# Designing a minibinder against CutA

The target was CutA, a divalent-cation tolerance protein from Pseudonocardiaceae. Its binding site spanned several strands, the neighbouring loops and a helical surface bearing acidic side chains.

The target sequence, possibly a single domain of the protein: MDYVVVTFTTDSKQLATTMAAEVASEECTCCTHIEGPIRRVHRWHGRQHASEQWRVEIEATADGADALVDHLTSHHQGEVHDLLVSDNIGHLAAGAAEPR

The starting binder, 81 residues long: SRVVKVKVTVLDNIPLILEIIEEDDGLVVRVDFVLDGREYTVTIRYDEYGRSVVIDRNKDLSARYLSRIIPEVTRVVAEQQ

Folding the sequences together gives this model.
Amino acid sequence: MDYVVVTFTTDSKQLATTMAAEVASEECTCCTHIEGPIRRVHRWHGRQHASEQWRVEIEATADGADALVDHLTSHHQGEVHDLLVSDNIGHLAAGAAEPR
Amino acid sequence: SRVVKVKVTVLDNIPLILEIIEEDDGLVVRVDFVLDGREYTVTIRYDEYGRSVVIDRNKDLSARYLSRIIPEVTRVVAEQQ
């Protein structure tokens, strides 16, 4: 069984907490983590910007990731920024088994 | 004033056709491609800070493939001046 990490950022702690709580109840979700505040400094089209954001990391089964992303993009479209899905090499399987 | 630009990039031997539309406070990129004989369209909006938001996509596109498309599109769009 493969696991992935779904990662995105959002503009407030309240939004991060709400979205994390919604997905934490899903059977495909192993763990959710919120990091923040994060100062984002970024150069974009010749300008440097700084903003504050919160990052949500969701460890989920690969099979469940499609539904998870669909939920986030359907219900929170404008608040889900820089969405990524990464393979979680070395991640423990559900139930704390060694990485596969 | 809007400017429509068309760019092509390749991800895993699949051509991605990017239609880049400038808006007042950001960019909208419509990405068209064919994967496994099916046509897909993904629409990504970038704000003034370069943060991406997926605003439309085919529901049957896997989250993993979507996740690979986003960084490649962002790379191409970041090079636009």
């Amino acid at each position: 069984m493969d696991y992935v990490v779904v990662t995105f950022t959002t503009d407030s702690k309240q939004l991060a907490t709400t979205m994390a709580a919604e997905v934490a109840s899903e059977e495909c979700t192993c763990c959710t983590h919120i990091e923040g505040p994060i100062r984002r400094v970024h150069r974009w089209h010749g300008r440097q910007h700084a903003s504050e954001q919160w990052r949500v990391e969701i460890e989920a089964t690969a099979d469940g990731a499609d539904a998870l992303v669909d939920h986030l993009t359907s219900h929170h479209q404008g608040e889900v920024h820089d969405l990524l899905v990464s393979d979680n090499i070395g991640h423990l399987a559900a139930g704390a088994a060694e990485p596969r | 004033s809007r400017v429509v630009k068309v760019k092509v990039t390749v991800l895993d031997n699949i051509p991605l056709i990017l239609e880049i539309i400038e808006e007042d406070d950001g960019l909208v990129v419509r990405v068209d491609f064919v994967l496994d004989g099916r046509e897909y369209t993904v629409t990504i909006r970038y704000d003034e800070y370069g943060r991406s938001v997926v605003i439309d996509r085919n529901k049957d596109l896997s989250a993993r493939y979507l996740s690979r498309i986003i960084p490649e599109v962002t790379r191409v769009v970041a090079e636009q001046q």

All structures and binding effects described here were predicted by computer, not measured at the bench.

At the outset, the binder's fifth strand ran along the target's Q77, H81 and D82. The loop before that strand reached the target's R40 and H49, and the binder's helix lay against target residues including D66, L84, V85 and W44. Each step made replacements in the best design so far, called the template.

1. The first step combined G50L and S62K, and computed binding stayed about the same. At the start of the fifth strand, L50 made backbone hydrogen bonds to the target's R40 and H42 and rested on its W44. However, the binder's Y46 and A78 left that tryptophan, perhaps cancelling the gain. In the loop before the helix, K62 only grazed the target's D66, as serine had. The template was unchanged.

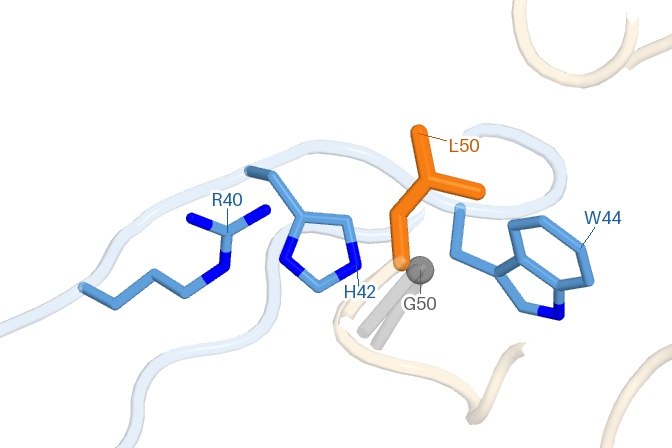
G50L beside the target's R40, H42 and W44, with the old side chain in gray, the new one in orange and target residues in blue. These views use one predicted model apiece and draw its polar contacts as dashes; the text follows the consensus of the predictions, so the two can differ.

2. With I55L and E79A, predicted affinity hardly moved, and neither was kept. Leucine in the fifth strand reproduced isoleucine's packing and backbone hydrogen bond with the target's Q77. Helix position 79 had no lasting target contact as either glutamate or alanine.

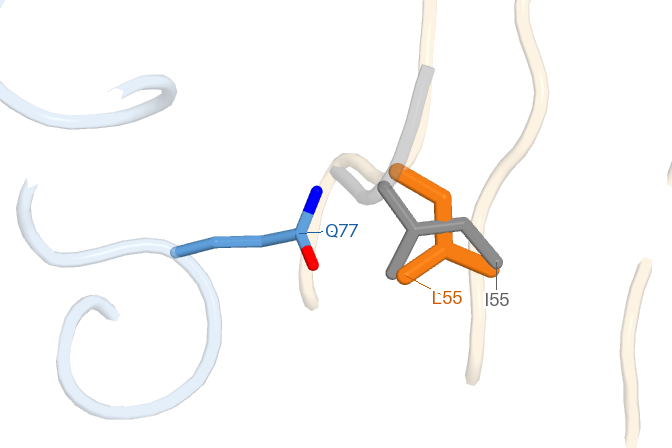
I55L next to the target's Q77.

3. Y46W and S67V made the design less likely to bind, by the model, and were dropped. In the template, Y46 in the fourth strand leaned on the target's W44, while S67 in the helix fitted against the target's L84 and V85 and hydrogen-bonded to the latter's backbone. Valine lacks a hydroxyl for that bond, but the variant could not be placed reliably, so the cause remained uncertain.

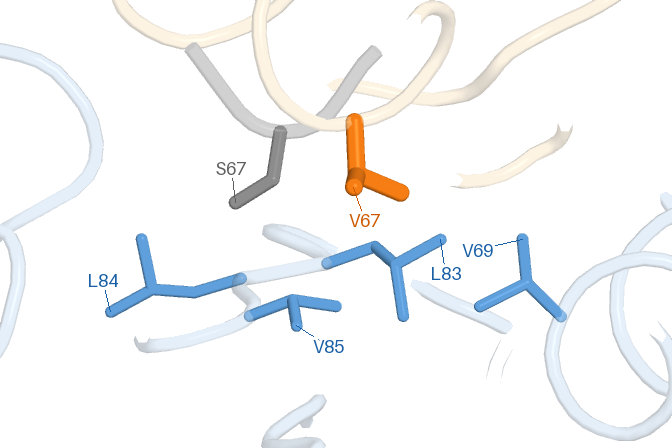
S67V with the target's V69, L83, L84 and V85.

4. I55L returned alongside S62R, and predicted affinity increased. Where serine had scarcely reached the target's D66, R62 lay against it and formed salt bridges with both D63 and D66 of the target. L55 preserved the existing contacts with the target's Q77. Since I55L had seemed neutral in step 2, the likelier cause was arginine, whose broad charged tip can span neighbouring carboxylates. Both replacements entered the template.

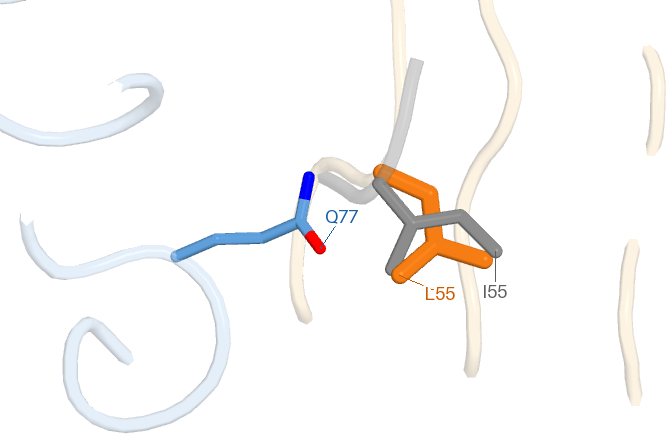
I55L and the target's Q77.

5. Y49N with G50L left computed binding roughly level, so the template stayed. In the loop, N49 retained the backbone hydrogen bond to the target's R40 but gave up tyrosine's packing against the target's H49. This time L50 merely brushed the target's D82, and the binder's Y46 and A78 again parted from the target's W44.

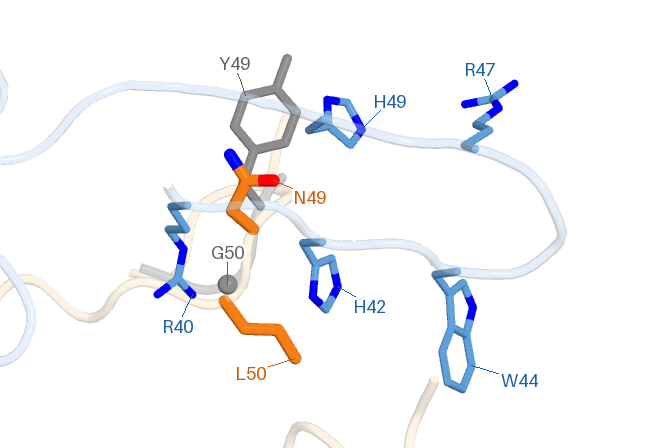
Y49N and G50L among the target's R40, H42, W44, R47 and H49.

6. The design with R30F and R57Y was predicted to bind more tightly and became the template. In the fifth strand, R57 had formed a salt bridge with the target's D70. Tyrosine instead hydrogen-bonded to that residue's backbone and covered the target's V69 and T73, a patch that plausibly suited an aromatic ring. Position 30, in the third strand, made no stable target contact, although an indirect contribution could not be excluded.

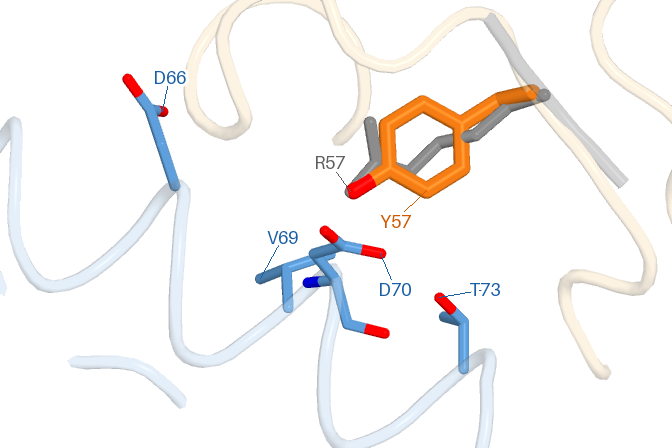
R57Y beside the target's D66, V69, D70 and T73.

7. Next came Y49N and V76I, which were about equal to the template by the score and were not adopted. N49 kept tyrosine's contacts and added a hydrogen bond to the target's H49, while the binder's E48 lost a salt bridge to the target's R47. Helix position 76 stayed out of the interface.

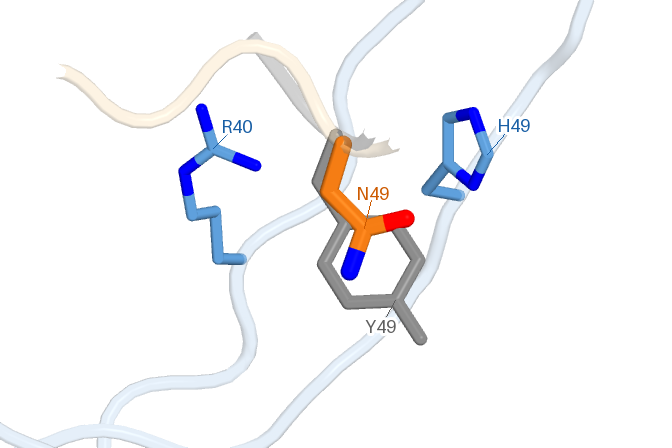
Y49N with the target's R40 and H49.

8. After two helix replacements, L66H and A78Q, computed binding went down, and the template was retained. Locally little changed: position 66 still skimmed the target's V69, and position 78 still rested on its W44. Elsewhere, the binder's V54 lost its packing with the target's T73, and Y57 its hydrogen bond to the target's D70, suggesting a shift in how the strand sat.

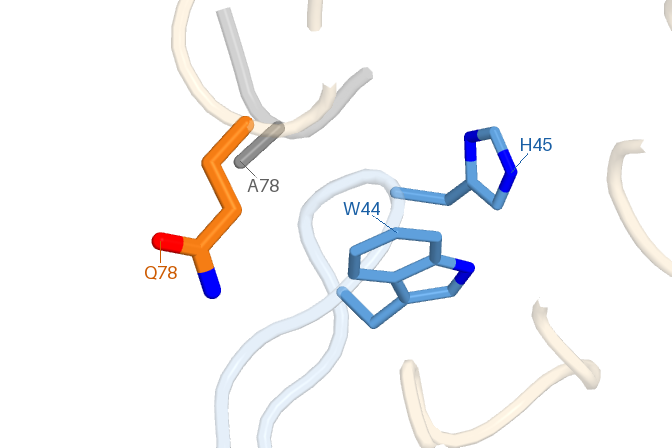
A78Q near the target's W44 and H45.

9. R51T and V53H, both in the fifth strand, were inferior by the score and were discarded. Threonine hydrogen-bonded to the target's R40 and removed a positive charge close to it, but forfeited arginine's salt bridge with the target's D11. Histidine loosened the contact that valine had made with the target's Q77. Either loss could have contributed.

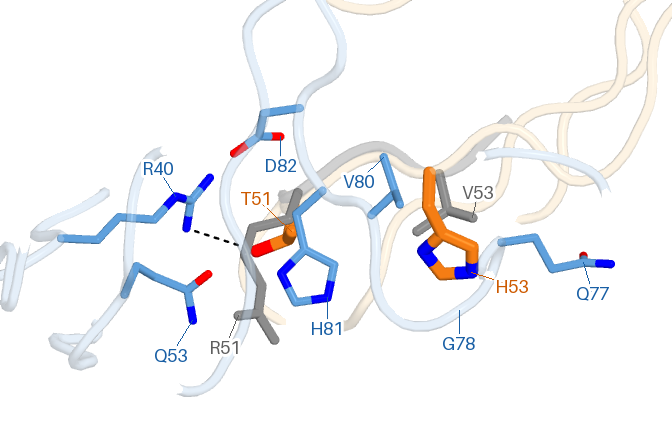
R51T and V53H with the target's R40, Q53, Q77, G78, V80, H81 and D82.

10. With V53S and P71E, computed binding went up, and both were carried forward. S53 gave up packing against the target's Q77, which suggested that this loss alone had not explained step 9. E71 reached the target's L84, whereas proline had held no steady contact. Removing a proline may also have favored the binder's helix, though neither replacement was tested alone.

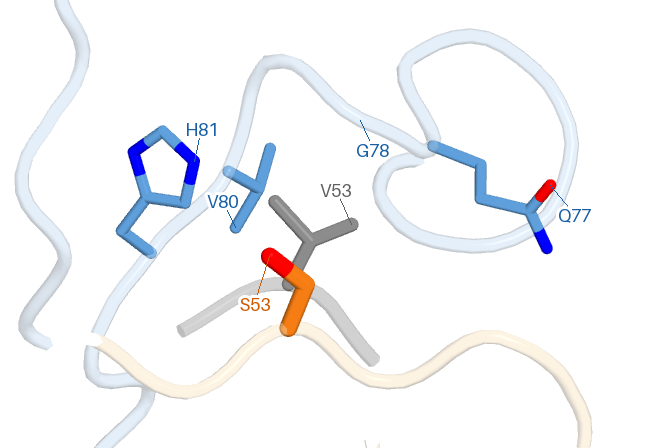
V53S near the target's Q77, G78, V80 and H81.

11. The variant carrying Y49F and L66F was predicted to bind more weakly and was set aside. F49 traded packing against the target's H42 for a backbone hydrogen bond to it. In the helix, F66 settled against the target's V69 and L83, which leucine had only brushed. These contacts did not explain the decline.

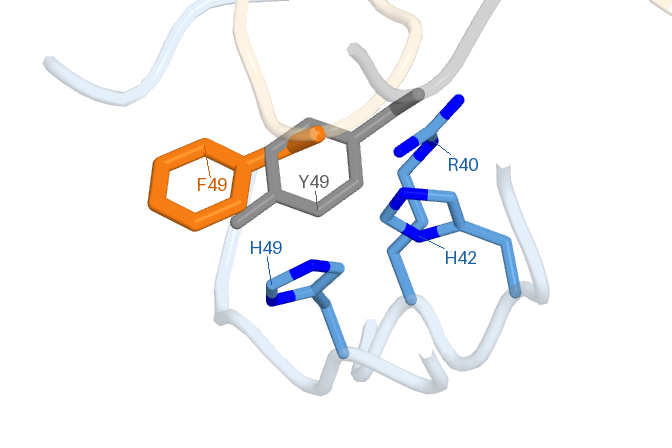
Y49F beside the target's R40, H42 and H49.

12. L66M and S67T followed, and predicted affinity decreased, leaving the template as it was. Methionine made the same glancing contacts as leucine. Threonine preserved serine's hydrogen bond to the target's V85 backbone and added contact with its L83, but the binder's A63 came off the target's A65. The extra methyl group may have disturbed a close fit.

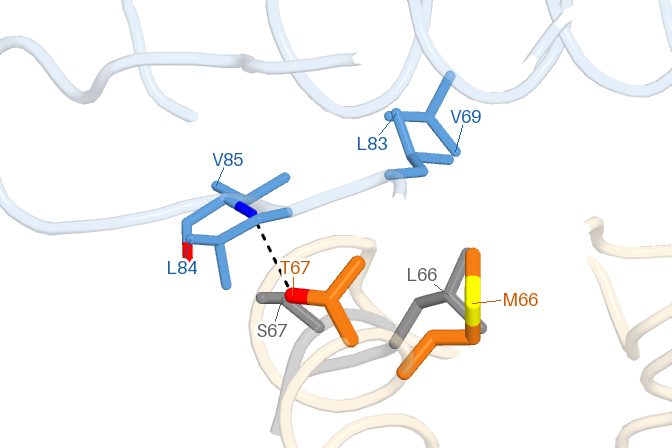
S67T and L66M with the target's V69, L83, L84 and V85.

13. L55N and I70Y made the design far less likely to bind, by the model, and were rejected. N55 still touched the target's Q77 but lost the backbone hydrogen bond to it. In the helix, I70 had packed against the target's L83, which tyrosine hardly engaged. A larger, more polar ring may have fitted that aliphatic contact poorly.

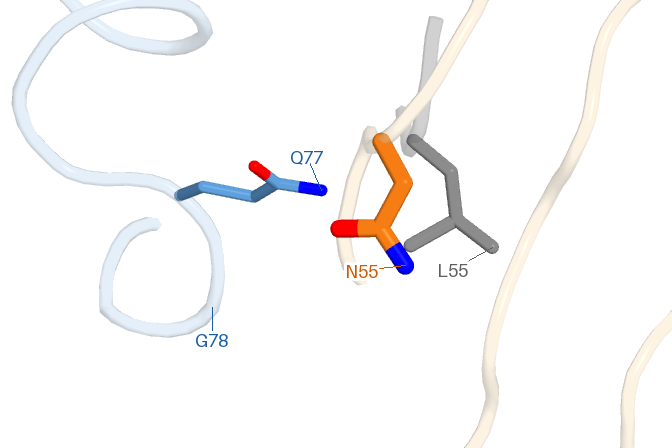
L55N next to the target's Q77 and G78.

14. Two exchanges of leucine for isoleucine, L27I and L55I, left predicted affinity essentially unchanged and were not kept. Position 27, in the third strand, had no persistent target contact. I55 lay against the target's Q77 without the backbone hydrogen bond, so losing that bond was probably insufficient to explain step 13.

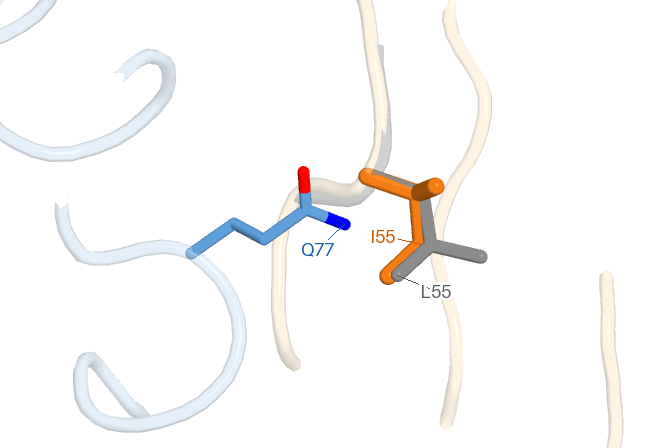
L55I beside the target's Q77.

15. Y49L and L55Q were superior by the score and gave a new template. L49 kept the backbone hydrogen bond to the target's R40, left its H42, and nestled against its R40, H49, A50 and S51. Q55 exchanged leucine's contacts with the target's Q77 for a side-chain hydrogen bond, a natural pairing of amides. The binder's G50 and R51 also gained hydrogen bonds, to the target's R40 and Q53 respectively. Either replacement, or both, could have been responsible.

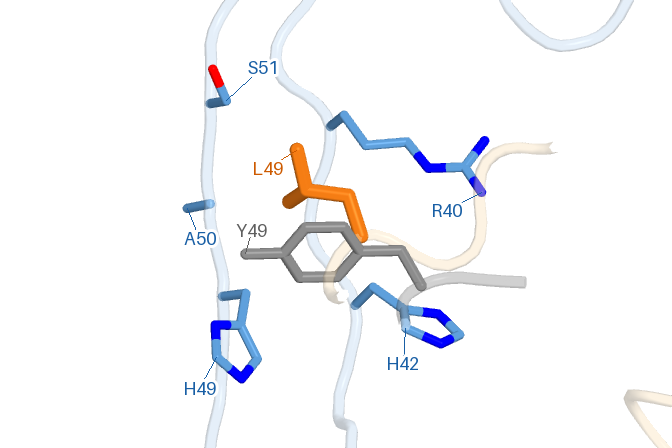
Y49L among the target's R40, H42, H49, A50 and S51.

16. When E23R was paired with R64V, computed binding went down, and the template stood. In the helix, R64 had formed salt bridges with the target's D2 and D87, whereas valine offered only nonpolar contact with its V85. The lost charge pairing seemed the likelier cause, since position 23, in the second strand, surrendered just a faint contact with the target's W44.

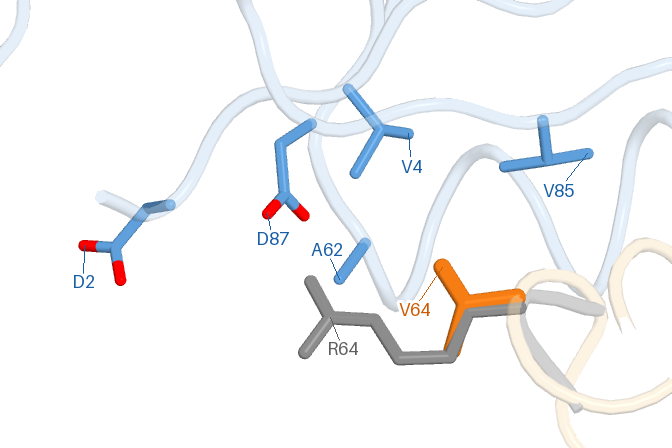
R64V with the target's D2, V4, A62, V85 and D87.

17. With A63L and S67L, predicted affinity decreased sharply, and both were dropped. The template's small A63 had tucked against the target's A65, D66 and V69, and its S67 had bonded to the target's V85 backbone. Two leucines may have crowded this face of the helix, but no dependable bound structure emerged to show it.

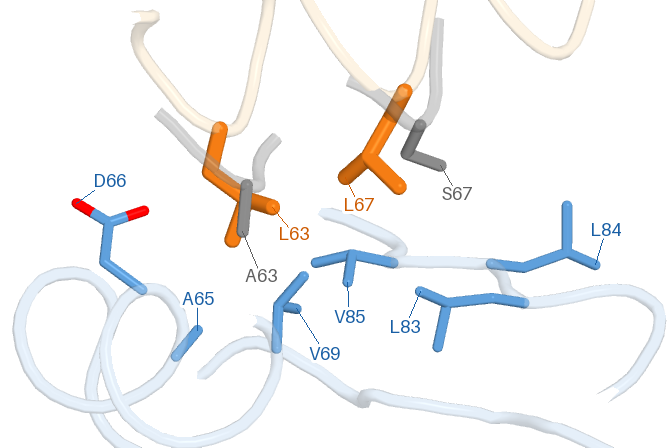
A63L and S67L with the target's A65, D66, V69, L83, L84 and V85.

18. The design with R51Y and V54T was predicted to bind far more weakly and was not adopted. R51 had paired with the target's D11 and hydrogen-bonded to its Q53 and H81, while V54 had rested on its T73. The variant's placement was uncertain, but losing arginine's charge and reach would have been consistent with step 9.

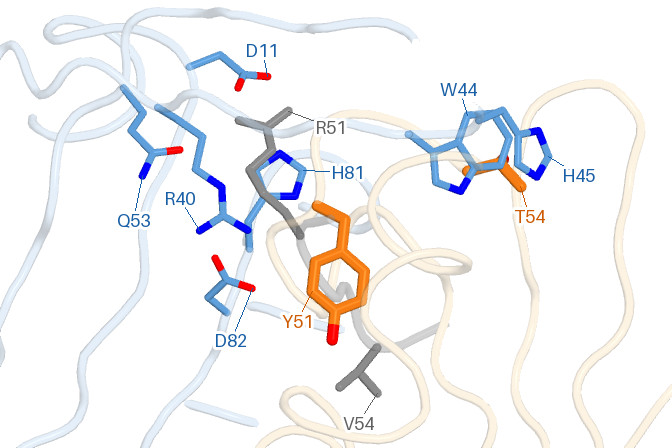
R51Y and V54T laid onto the template's pose, with the target's D11, R40, W44, H45, Q53, H81 and D82.

19. E48D with S67L was far inferior by the score, so the template remained. The shorter D48 barely reached the target's W44 and H49, against which glutamate had packed, and the binder's neighbouring L49 and G50 lost contacts too. L67 touched the target's L83, L84 and V85 but could not supply serine's hydrogen bond. Both changes may have mattered.

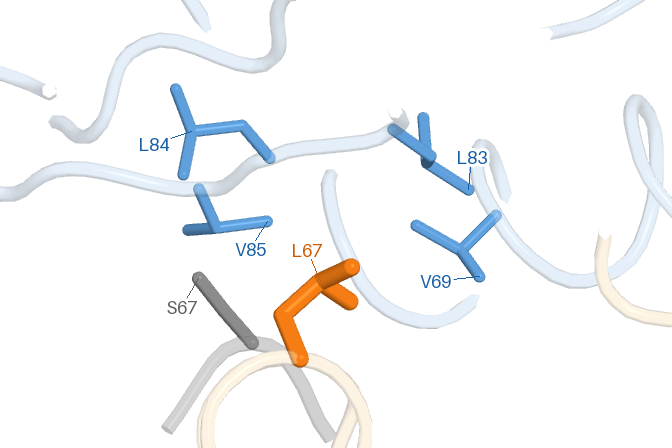
S67L beside the target's V69, L83, L84 and V85.

The best design overall came from step 15. It differed from the start by R30F, Y49L, V53S, I55Q, R57Y, S62R and P71E, and it was predicted to bind far more tightly, with a confidently modelled interface.

Its sequence: SRVVKVKVTVLDNIPLILEIIEEDDGLVVFVDFVLDGREYTVTIRYDELGRSSVQDYNKDLRARYLSRIIEEVTRVVAEQQ

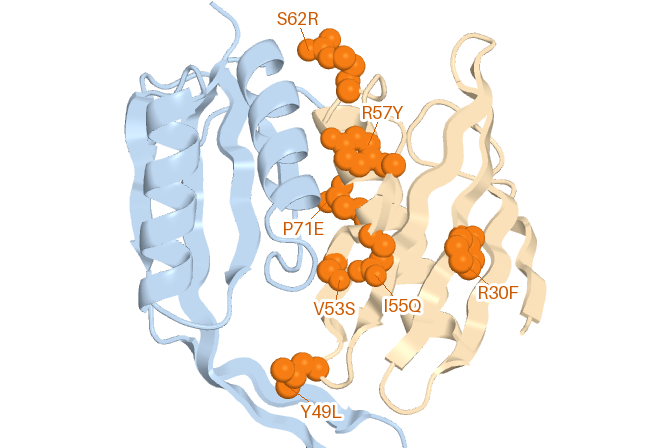
The whole final complex, with the target in pale blue, the binder in pale orange and side chains that differ from the start as orange spheres.

So what did this target want from a binder? The predictions favored positive side chains facing its aspartates: binder R51 with target D11, K59 with D70, R62 with D63 and D66, and R64 with D2 and D87. Along the fifth strand and its preceding loop, they favored leucine at 49 against the target's strands, glutamine at 55 bonding to its Q77, and tyrosine at 57 over its T73. The binder's S52, which like K59 was never varied, paired backbone to backbone with the target's D82. On the helix, the preferred design had a small A63, a small hydrogen-bond donor in S67, and I70 and E71 against the target's L83 and L84.

The predictions argued against removing the binder's arginines at 51 and 64, shortening E48, replacing L66, or enlarging positions 63, 67 and 70. Each of these warnings came from paired replacements. The most consistent concerned S67, since every variant that replaced it was predicted to bind more weakly.